# Changes to a nanobody designed against ribosomal protein bS6

The target was small ribosomal subunit protein bS6 from Actinomycetota.

Target sequence: MREYEVMLILPAEADEKVVSTAADRITKVVSTKGGEVSNIDRWGRRRFAFEIDHANEGYYVVVSFTAEPSSQTELDRVLNLADEVIRHKVIALPAKGRHAKRAEARGGRPRSIDPDPDPEASPAPA

Starting nanobody, numbered sequentially along the chain: QVQLVETGGGLVQPGGSLRLSCTASGFTFRYSSMTWYRQAPGKQRELVAVILTDPSEKNYTDSVRGRFTISRDNTKNMVYLQMNSLKPEDTAVYYCNVISSGSWGQGTQVTVSS

Modelled complex:
Amino acid sequence: MREYEVMLILPAEADEKVVSTAADRITKVVSTKGGEVSNIDRWGRRRFAFEIDHANEGYYVVVSFTAEPSSQTELDRVLNLADEVIRHKVIALPAKGRHAKRAEARGGRPRSIDPDPDPEASPAPA
Amino acid sequence: QVQLVETGGGLVQPGGSLRLSCTASGFTFRYSSMTWYRQAPGKQRELVAVILTDPSEKNYTDSVRGRFTISRDNTKNMVYLQMNSLKPEDTAVYYCNVISSGSWGQGTQVTVSS
């Protein structure tokens, strides 16, 4: 059982229902082997540095979860097929121990999250 | 504020049954998957069962599969855990929770002892 994060880019107009549908896909995959989602961090609407799928914005969500490493392949497959997921990136976090504890102490945040956001991007209305 | 209130625990003999209830408020219940956890003394809290926003989608930890059933009632904002064929190793405080909640209820004690 390891800790992971997944960055999701959803349609810019994604609402609570769309976010919950995406989170359900993650939970469905990881819970089959005792994994769970522990946090959903809604970053909100952000402008892309370049166009993706004929759009200039997306709704960014970072989901923290635990899973068996064998779940990662199935999760990638499920998210690739999900209609509401424009892009995703699954990142394994450092294994728990002295190295994982030191990384937490430094507040290392996931930097592999987006195409370079436009500095002028403003939050989407809720 | 997220509020979670667990009820239905008690003392039961091995092989017995209990039904736990969780009343939830302070968030959009129908758009939230819900989880039951348990924590035995000196152990870490562990996942027991999860029910997705689609109530037909459920998963269980291996040690309870086939014995426990999670369900939800979106009109009452309630989650349930039907526990059958209880074993001494099921003894724990049981908690319900919602993803991203920093809040926990008091839990409900389940004790399985002869």

All structures and outcomes described here were predicted by a model, and none was measured experimentally.

## Candidate 1: S32N

S32N, in the binder's CDR1, was favored by the calculation. Serine had made no consistent contact, whereas the longer asparagine just reached the target's helical Glu16. Meanwhile the binder's Val50 eased away from target Thr27. So faint a new contact hardly explained the gain, but this candidate became the parent.

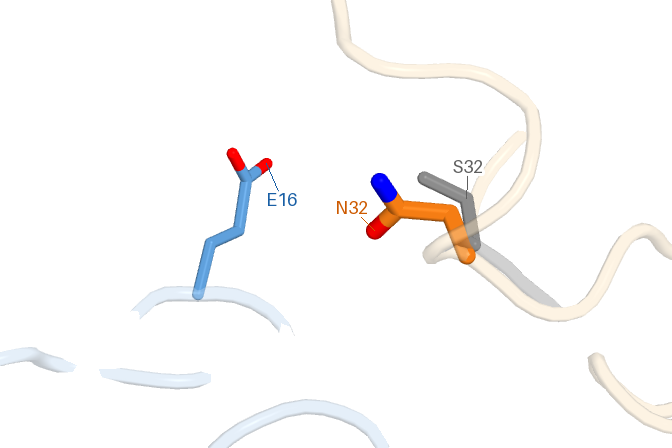
S32N beside target Glu16, with the old side chain gray, the new one orange and target residues blue. These views use one predicted model apiece and draw its polar contacts as dashes; the description keeps to bonds found in a majority of the models.

## Candidate 2: L52T

With L52T in CDR2, predicted binding was greatly reduced. Leucine had rested against Asp24, Thr27 and Lys28 on the target's helical face; with threonine, the model could not place the binder reliably. The nonpolar portions of these polar residues probably formed a seat that the shorter, more polar threonine could not fill.

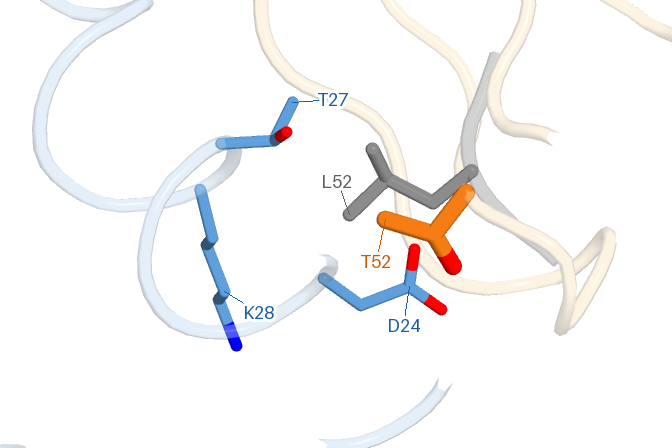
L52T with target Asp24, Thr27 and Lys28.

## Candidate 3: S33N

The CDR1 change S33N was inferior by the score. Serine had only grazed target Asp24 and Thr27. Asparagine formed a hydrogen bond to Thr27, but the binder's Thr28 lost its packing against target Glu16. The larger side chain may have shifted the loop, costing more than the new bond returned.

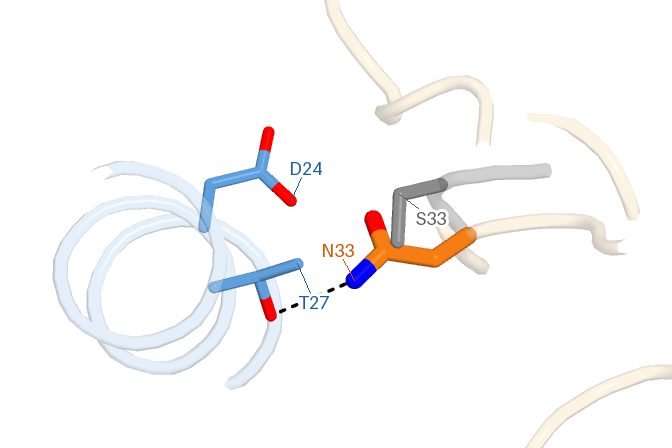
S33N near target Asp24 and Thr27.

## Candidate 4: L52Q and T53S

The calculation strongly disfavored L52Q with T53S, both in CDR2. In the parent, Thr53 lay against target Asp24 and hydrogen-bonded to it through both backbone and side chain. Serine kept the hydroxyl but lacked the methyl, while glutamine put an amide in leucine's seat. No dependable binding mode emerged, and either change could have been responsible.

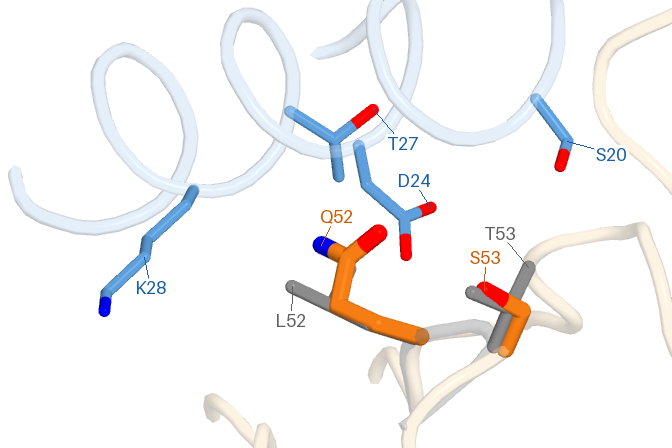
L52Q and T53S laid onto the parent's pose, with target Ser20, Asp24, Thr27 and Lys28.

## Candidate 5: Y31G and N32D

Combining Y31G and N32D in CDR1 sharply reduced predicted binding. Tyr31 had covered the target's Glu16 and Lys17, and Asn32 had brushed Glu16. The binder's placement now became uncertain. Glycine removed the ring and aspartate brought a negative charge near a glutamate, both plausible penalties.

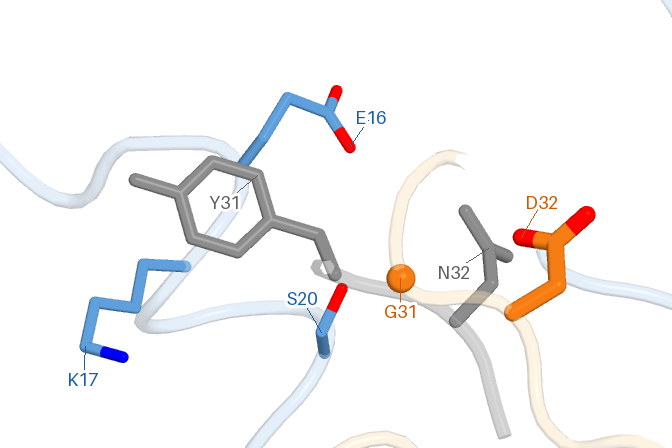
Y31G and N32D with target Glu16, Lys17 and Ser20.

## Candidate 6: L52G and I99V

L52G in CDR2, together with I99V in CDR3, was far inferior by the score. Ile99 had leaned on Val37 and Ser38 in a target strand, and Leu52 on the helix. The model found no convincing complex. Deleting the leucine side chain seemed likelier to matter than trimming one carbon from isoleucine, although this pair could not establish that.

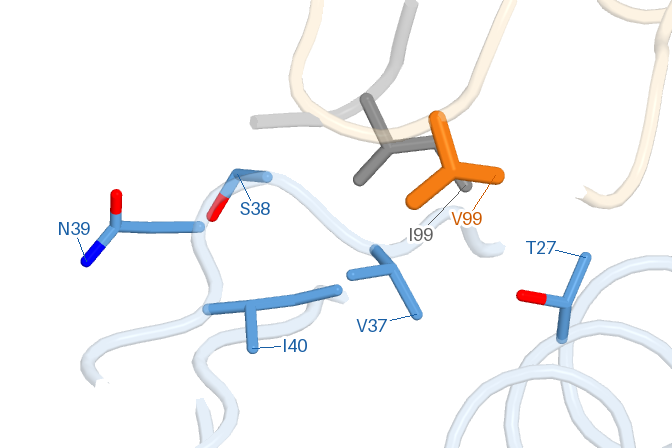
I99V with target Thr27, Val37, Ser38, Asn39 and Ile40.

## Candidate 7: V50Y and T53N

The CDR2 pair V50Y and T53N was heavily disfavored by the calculation. Val50 had been in marginal contact with target Thr27 and Ser31, while Thr53 held Asp24. With both replaced, the docking was unreliable. Tyrosine may have been too bulky, or asparagine unable to reproduce threonine's hydrogen-bond geometry.

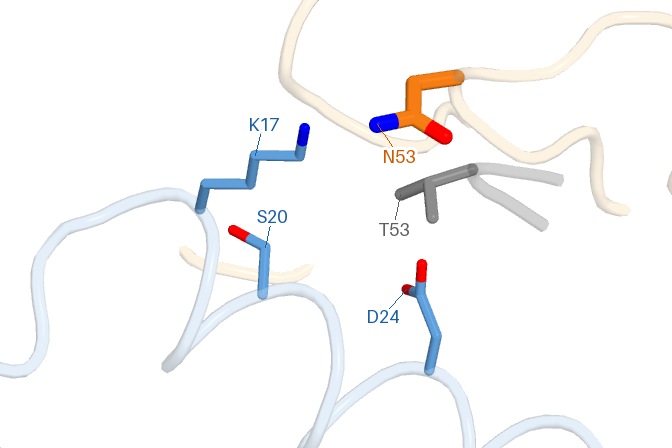
T53N with target Lys17, Ser20 and Asp24.

## Candidate 8: E57D and I99V

Predicted binding improved with E57D in CDR2 and I99V in CDR3. Aspartate preserved glutamate's packing and salt bridge with target Lys28. Valine kept the contacts with target Val37 and Ser38 and added Asn39. The shorter side chains may have allowed a closer fit, though neither earned the credit alone. Both were carried forward.

Valine's success here also pointed to L52G as the trouble in candidate 6.

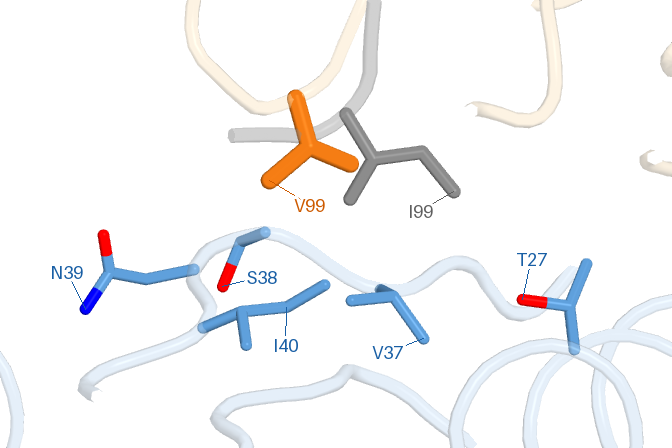
I99V alongside target Thr27, Val37, Ser38, Asn39 and Ile40.

## Candidate 9: L52E and T53Y

L52E and T53Y, neighbors in CDR2, scored far below the parent. Both original residues had contacted target Asp24, and no trustworthy arrangement replaced theirs. Glutamate could have been repelled by that aspartate despite the target's nearby Lys28, while tyrosine would have put a large ring where a compact hydrogen-bond donor had been.

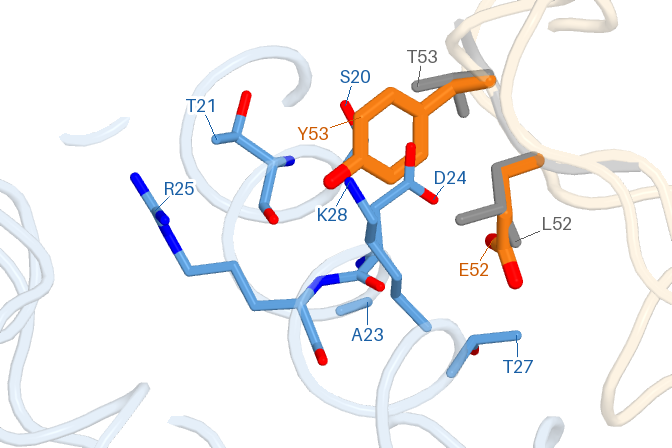
L52E and T53Y laid onto the parent's pose, with target residues including Asp24, Thr27 and Lys28.

## Candidate 10: T28Y and V99L

Pairing T28Y in CDR1 with V99L in CDR3 greatly reduced predicted binding. Tyrosine still lay against target Glu16 but lost threonine's hydrogen bond to it. Leucine kept target Val37, exchanging Ser38 and Asn39 for Ile40, and the binder's Asp57 stopped packing against target Lys28. The extra bulk at opposite ends of the interface may have disturbed its overall fit.

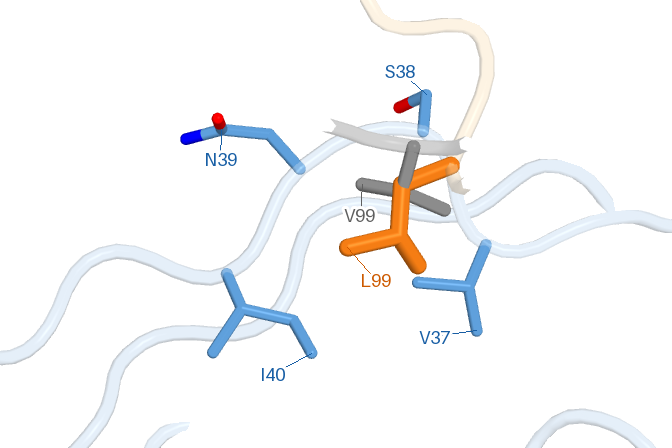
V99L with target Val37, Ser38, Asn39 and Ile40.

## Candidate 11: Y31N and V99T

The calculation disfavored Y31N in CDR1 combined with V99T in CDR3. Position 31 gained a backbone hydrogen bond to target Ser20 but gave up the ring's contacts with Glu16 and Lys17. Threonine, though shaped like valine, barely reached target Val37 and left Ser38 and Asn39.

The binder's Thr28 also let go of target Glu16, and its Asn59 lost packing against target Ser31. Trading nonpolar surface for polar groups apparently loosened the interface.

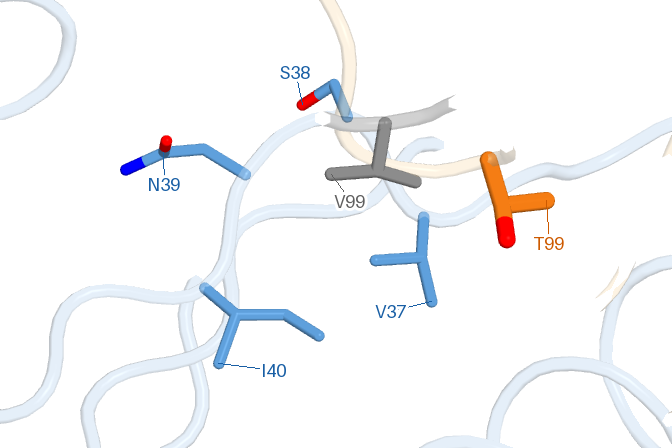
V99T beside target Val37, Ser38, Asn39 and Ile40.

## Candidate 12: L52Q and D57E

L52Q with D57E, both in CDR2, was markedly inferior by the score. The parent's leucine and aspartate both met target Lys28, but this candidate could not be positioned with confidence. Glutamate at 57 had formed the salt bridge in earlier parents, so glutamine at 52 was the stronger suspect.

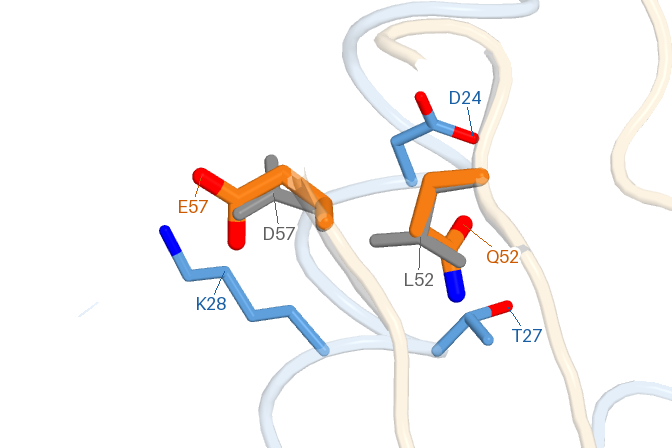
L52Q and D57E laid onto the parent's pose, with target Asp24, Thr27 and Lys28.

## Candidate 13: Y31W and L52I

Predicted binding fell steeply with Y31W in CDR1 and L52I in CDR2. Both were chemically conservative, yet the complex was poorly determined. Tryptophan may have been too large for tyrosine's place over target Glu16 and Lys17. Alternatively, isoleucine, which branches closer to the backbone than leucine, may have fitted the helix badly.

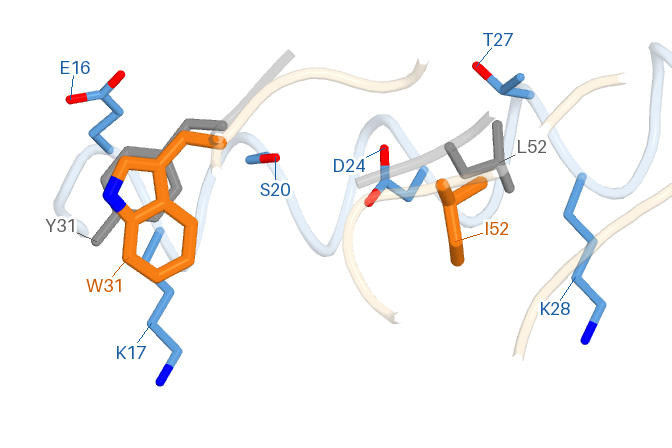
Y31W and L52I with target Glu16, Lys17, Ser20, Asp24, Thr27 and Lys28.

## Candidate 14: L52W

On its own, the CDR2 change L52W was strongly disfavored. Leucine's contacts with target Asp24, Thr27 and Lys28 gave way to no well-defined interface. Since the smaller threonine had also failed alone, the site seemed to need leucine's particular size and shape as well as its nonpolar character.

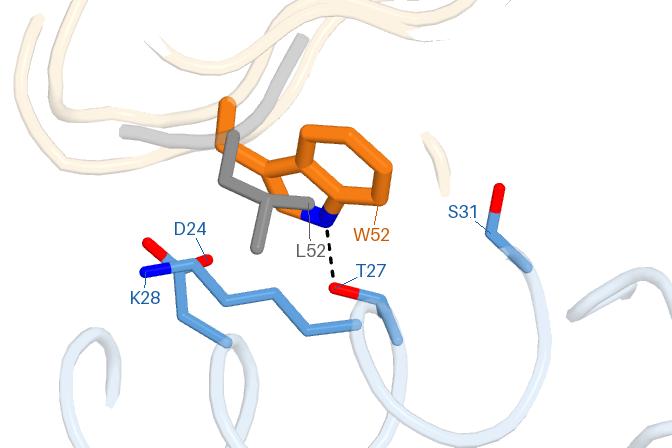
L52W with target Asp24, Thr27, Lys28 and Ser31.

## Candidate 15: S33A and S100G

S33A in CDR1 with S100G in CDR3 was superior by the score. Alanine skimmed target Asp24 just as serine had. Ser100 had no persistent contact in the parent, whereas glycine came lightly against the target strand from Val37 to Ile40. The binder's Val99 gained target Thr27 and lost Asn39.

Removing the side chain at 100 may have let the backbone approach the strand, although alanine could also have contributed. The pair passed into the new parent.

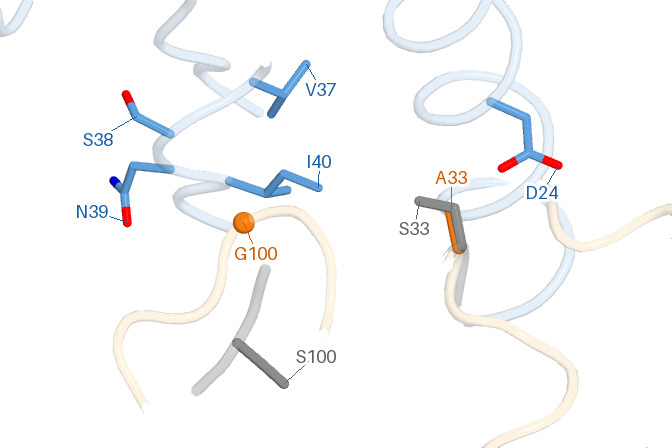
S100G and S33A, with the old binder laid onto the new pose, near target Asp24 and Val37 through Ile40.

## Candidate 16: P55G and N59Y

The calculation favored P55G with N59Y, both in CDR2. Neither proline nor glycine at 55 made lasting contact. At 59, asparagine's hydrogen bond to target Thr32 was replaced by a ring spread across Lys28, Ser31 and Thr32. The binder's framework Leu47 also gained contact with target Glu36.

Broader coverage of the helix was a plausible explanation, but glycine might have helped by relaxing the loop. Both changes were kept.

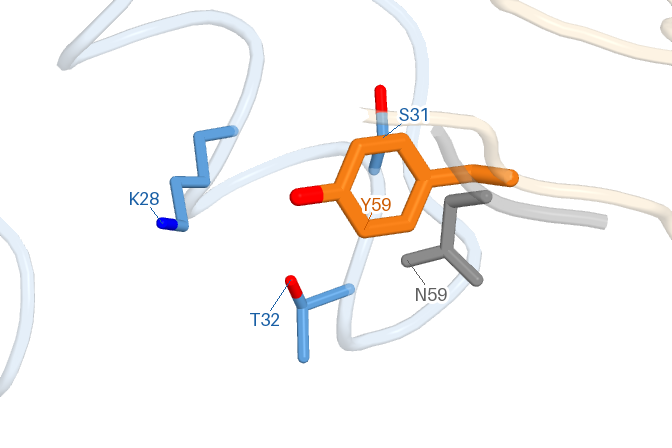
N59Y with target Lys28, Ser31 and Thr32.

## Candidate 17: A33T and Y59V

A33T in CDR1 and Y59V in CDR2 together reduced predicted binding substantially. Threonine added a hydrogen bond to target Asp24, but valine retained only Ser31 from tyrosine's patch on the target. Although the binder's Asp57 regained packing against target Lys28, its Tyr31 lost target Ser20, and its Gly100 lost a backbone-to-backbone hydrogen bond with target Ile40.

As in candidate 3, a new hydrogen bond from position 33 accompanied losses elsewhere, though here the missing ring could equally have been responsible.

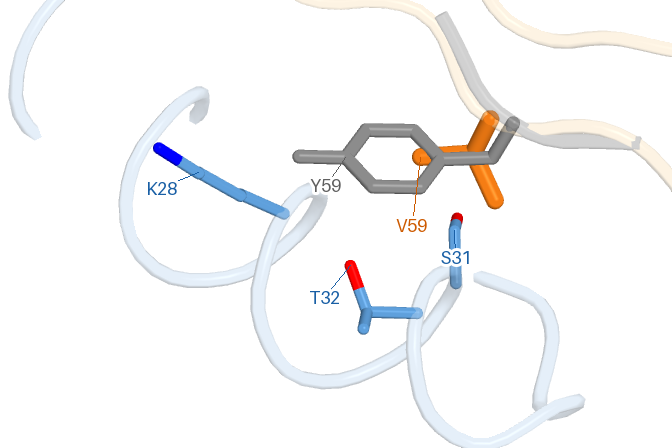
Y59V with target Lys28, Ser31 and Thr32.

## The resulting design

Candidate 16 was the best overall, carrying S32N, S33A, P55G, E57D, N59Y, I99V and S100G. It was far superior to the starting nanobody by the score, and its interface was predicted with confidence.

Final sequence: QVQLVETGGGLVQPGGSLRLSCTASGFTFRYNAMTWYRQAPGKQRELVAVILTDGSDKYYTDSVRGRFTISRDNTKNMVYLQMNSLKPEDTAVYYCNVVGSGSWGQGTQVTVSS

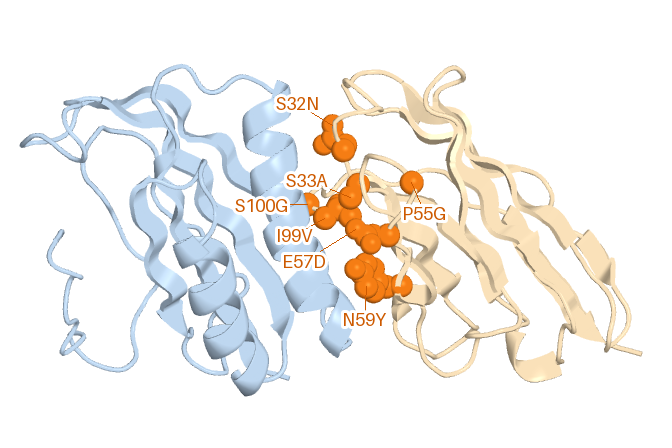
The final complex, with the target pale blue, the binder pale orange and side chains differing from the start as orange spheres.

## What the predictions favored against bS6

The predictions favored a binder that covered the target's helical face and reached the adjoining strand. At the center, the binder's Leu52 sat on target Asp24, Thr27 and Lys28, while its Thr53 hydrogen-bonded to Asp24. Every candidate altering either fared far worse, although only position 52 was changed alone.

At one end of the helix, the favored binder used Thr28 to hydrogen-bond to target Glu16 and Tyr31 to cover Glu16, Lys17 and Ser20. At the other, it offered an acid at 57 for target Lys28 and an aromatic ring at 59 over Lys28, Ser31 and Thr32.

Along the strand, compact residues were preferred: a nonpolar valine at binder position 99 against target Val37, and glycine at 100, whose backbone bonded to that of target Ile40. Framework Tyr37 and Leu47 met target Glu36, the tyrosine through a hydrogen bond, but neither was varied.

The predictions argued against replacing Leu52, enlarging position 33, or giving up the tyrosines at 31 and 59, with the caveat that much of this evidence came from paired changes. A new hydrogen bond was repeatedly insufficient when established packing was lost along with it.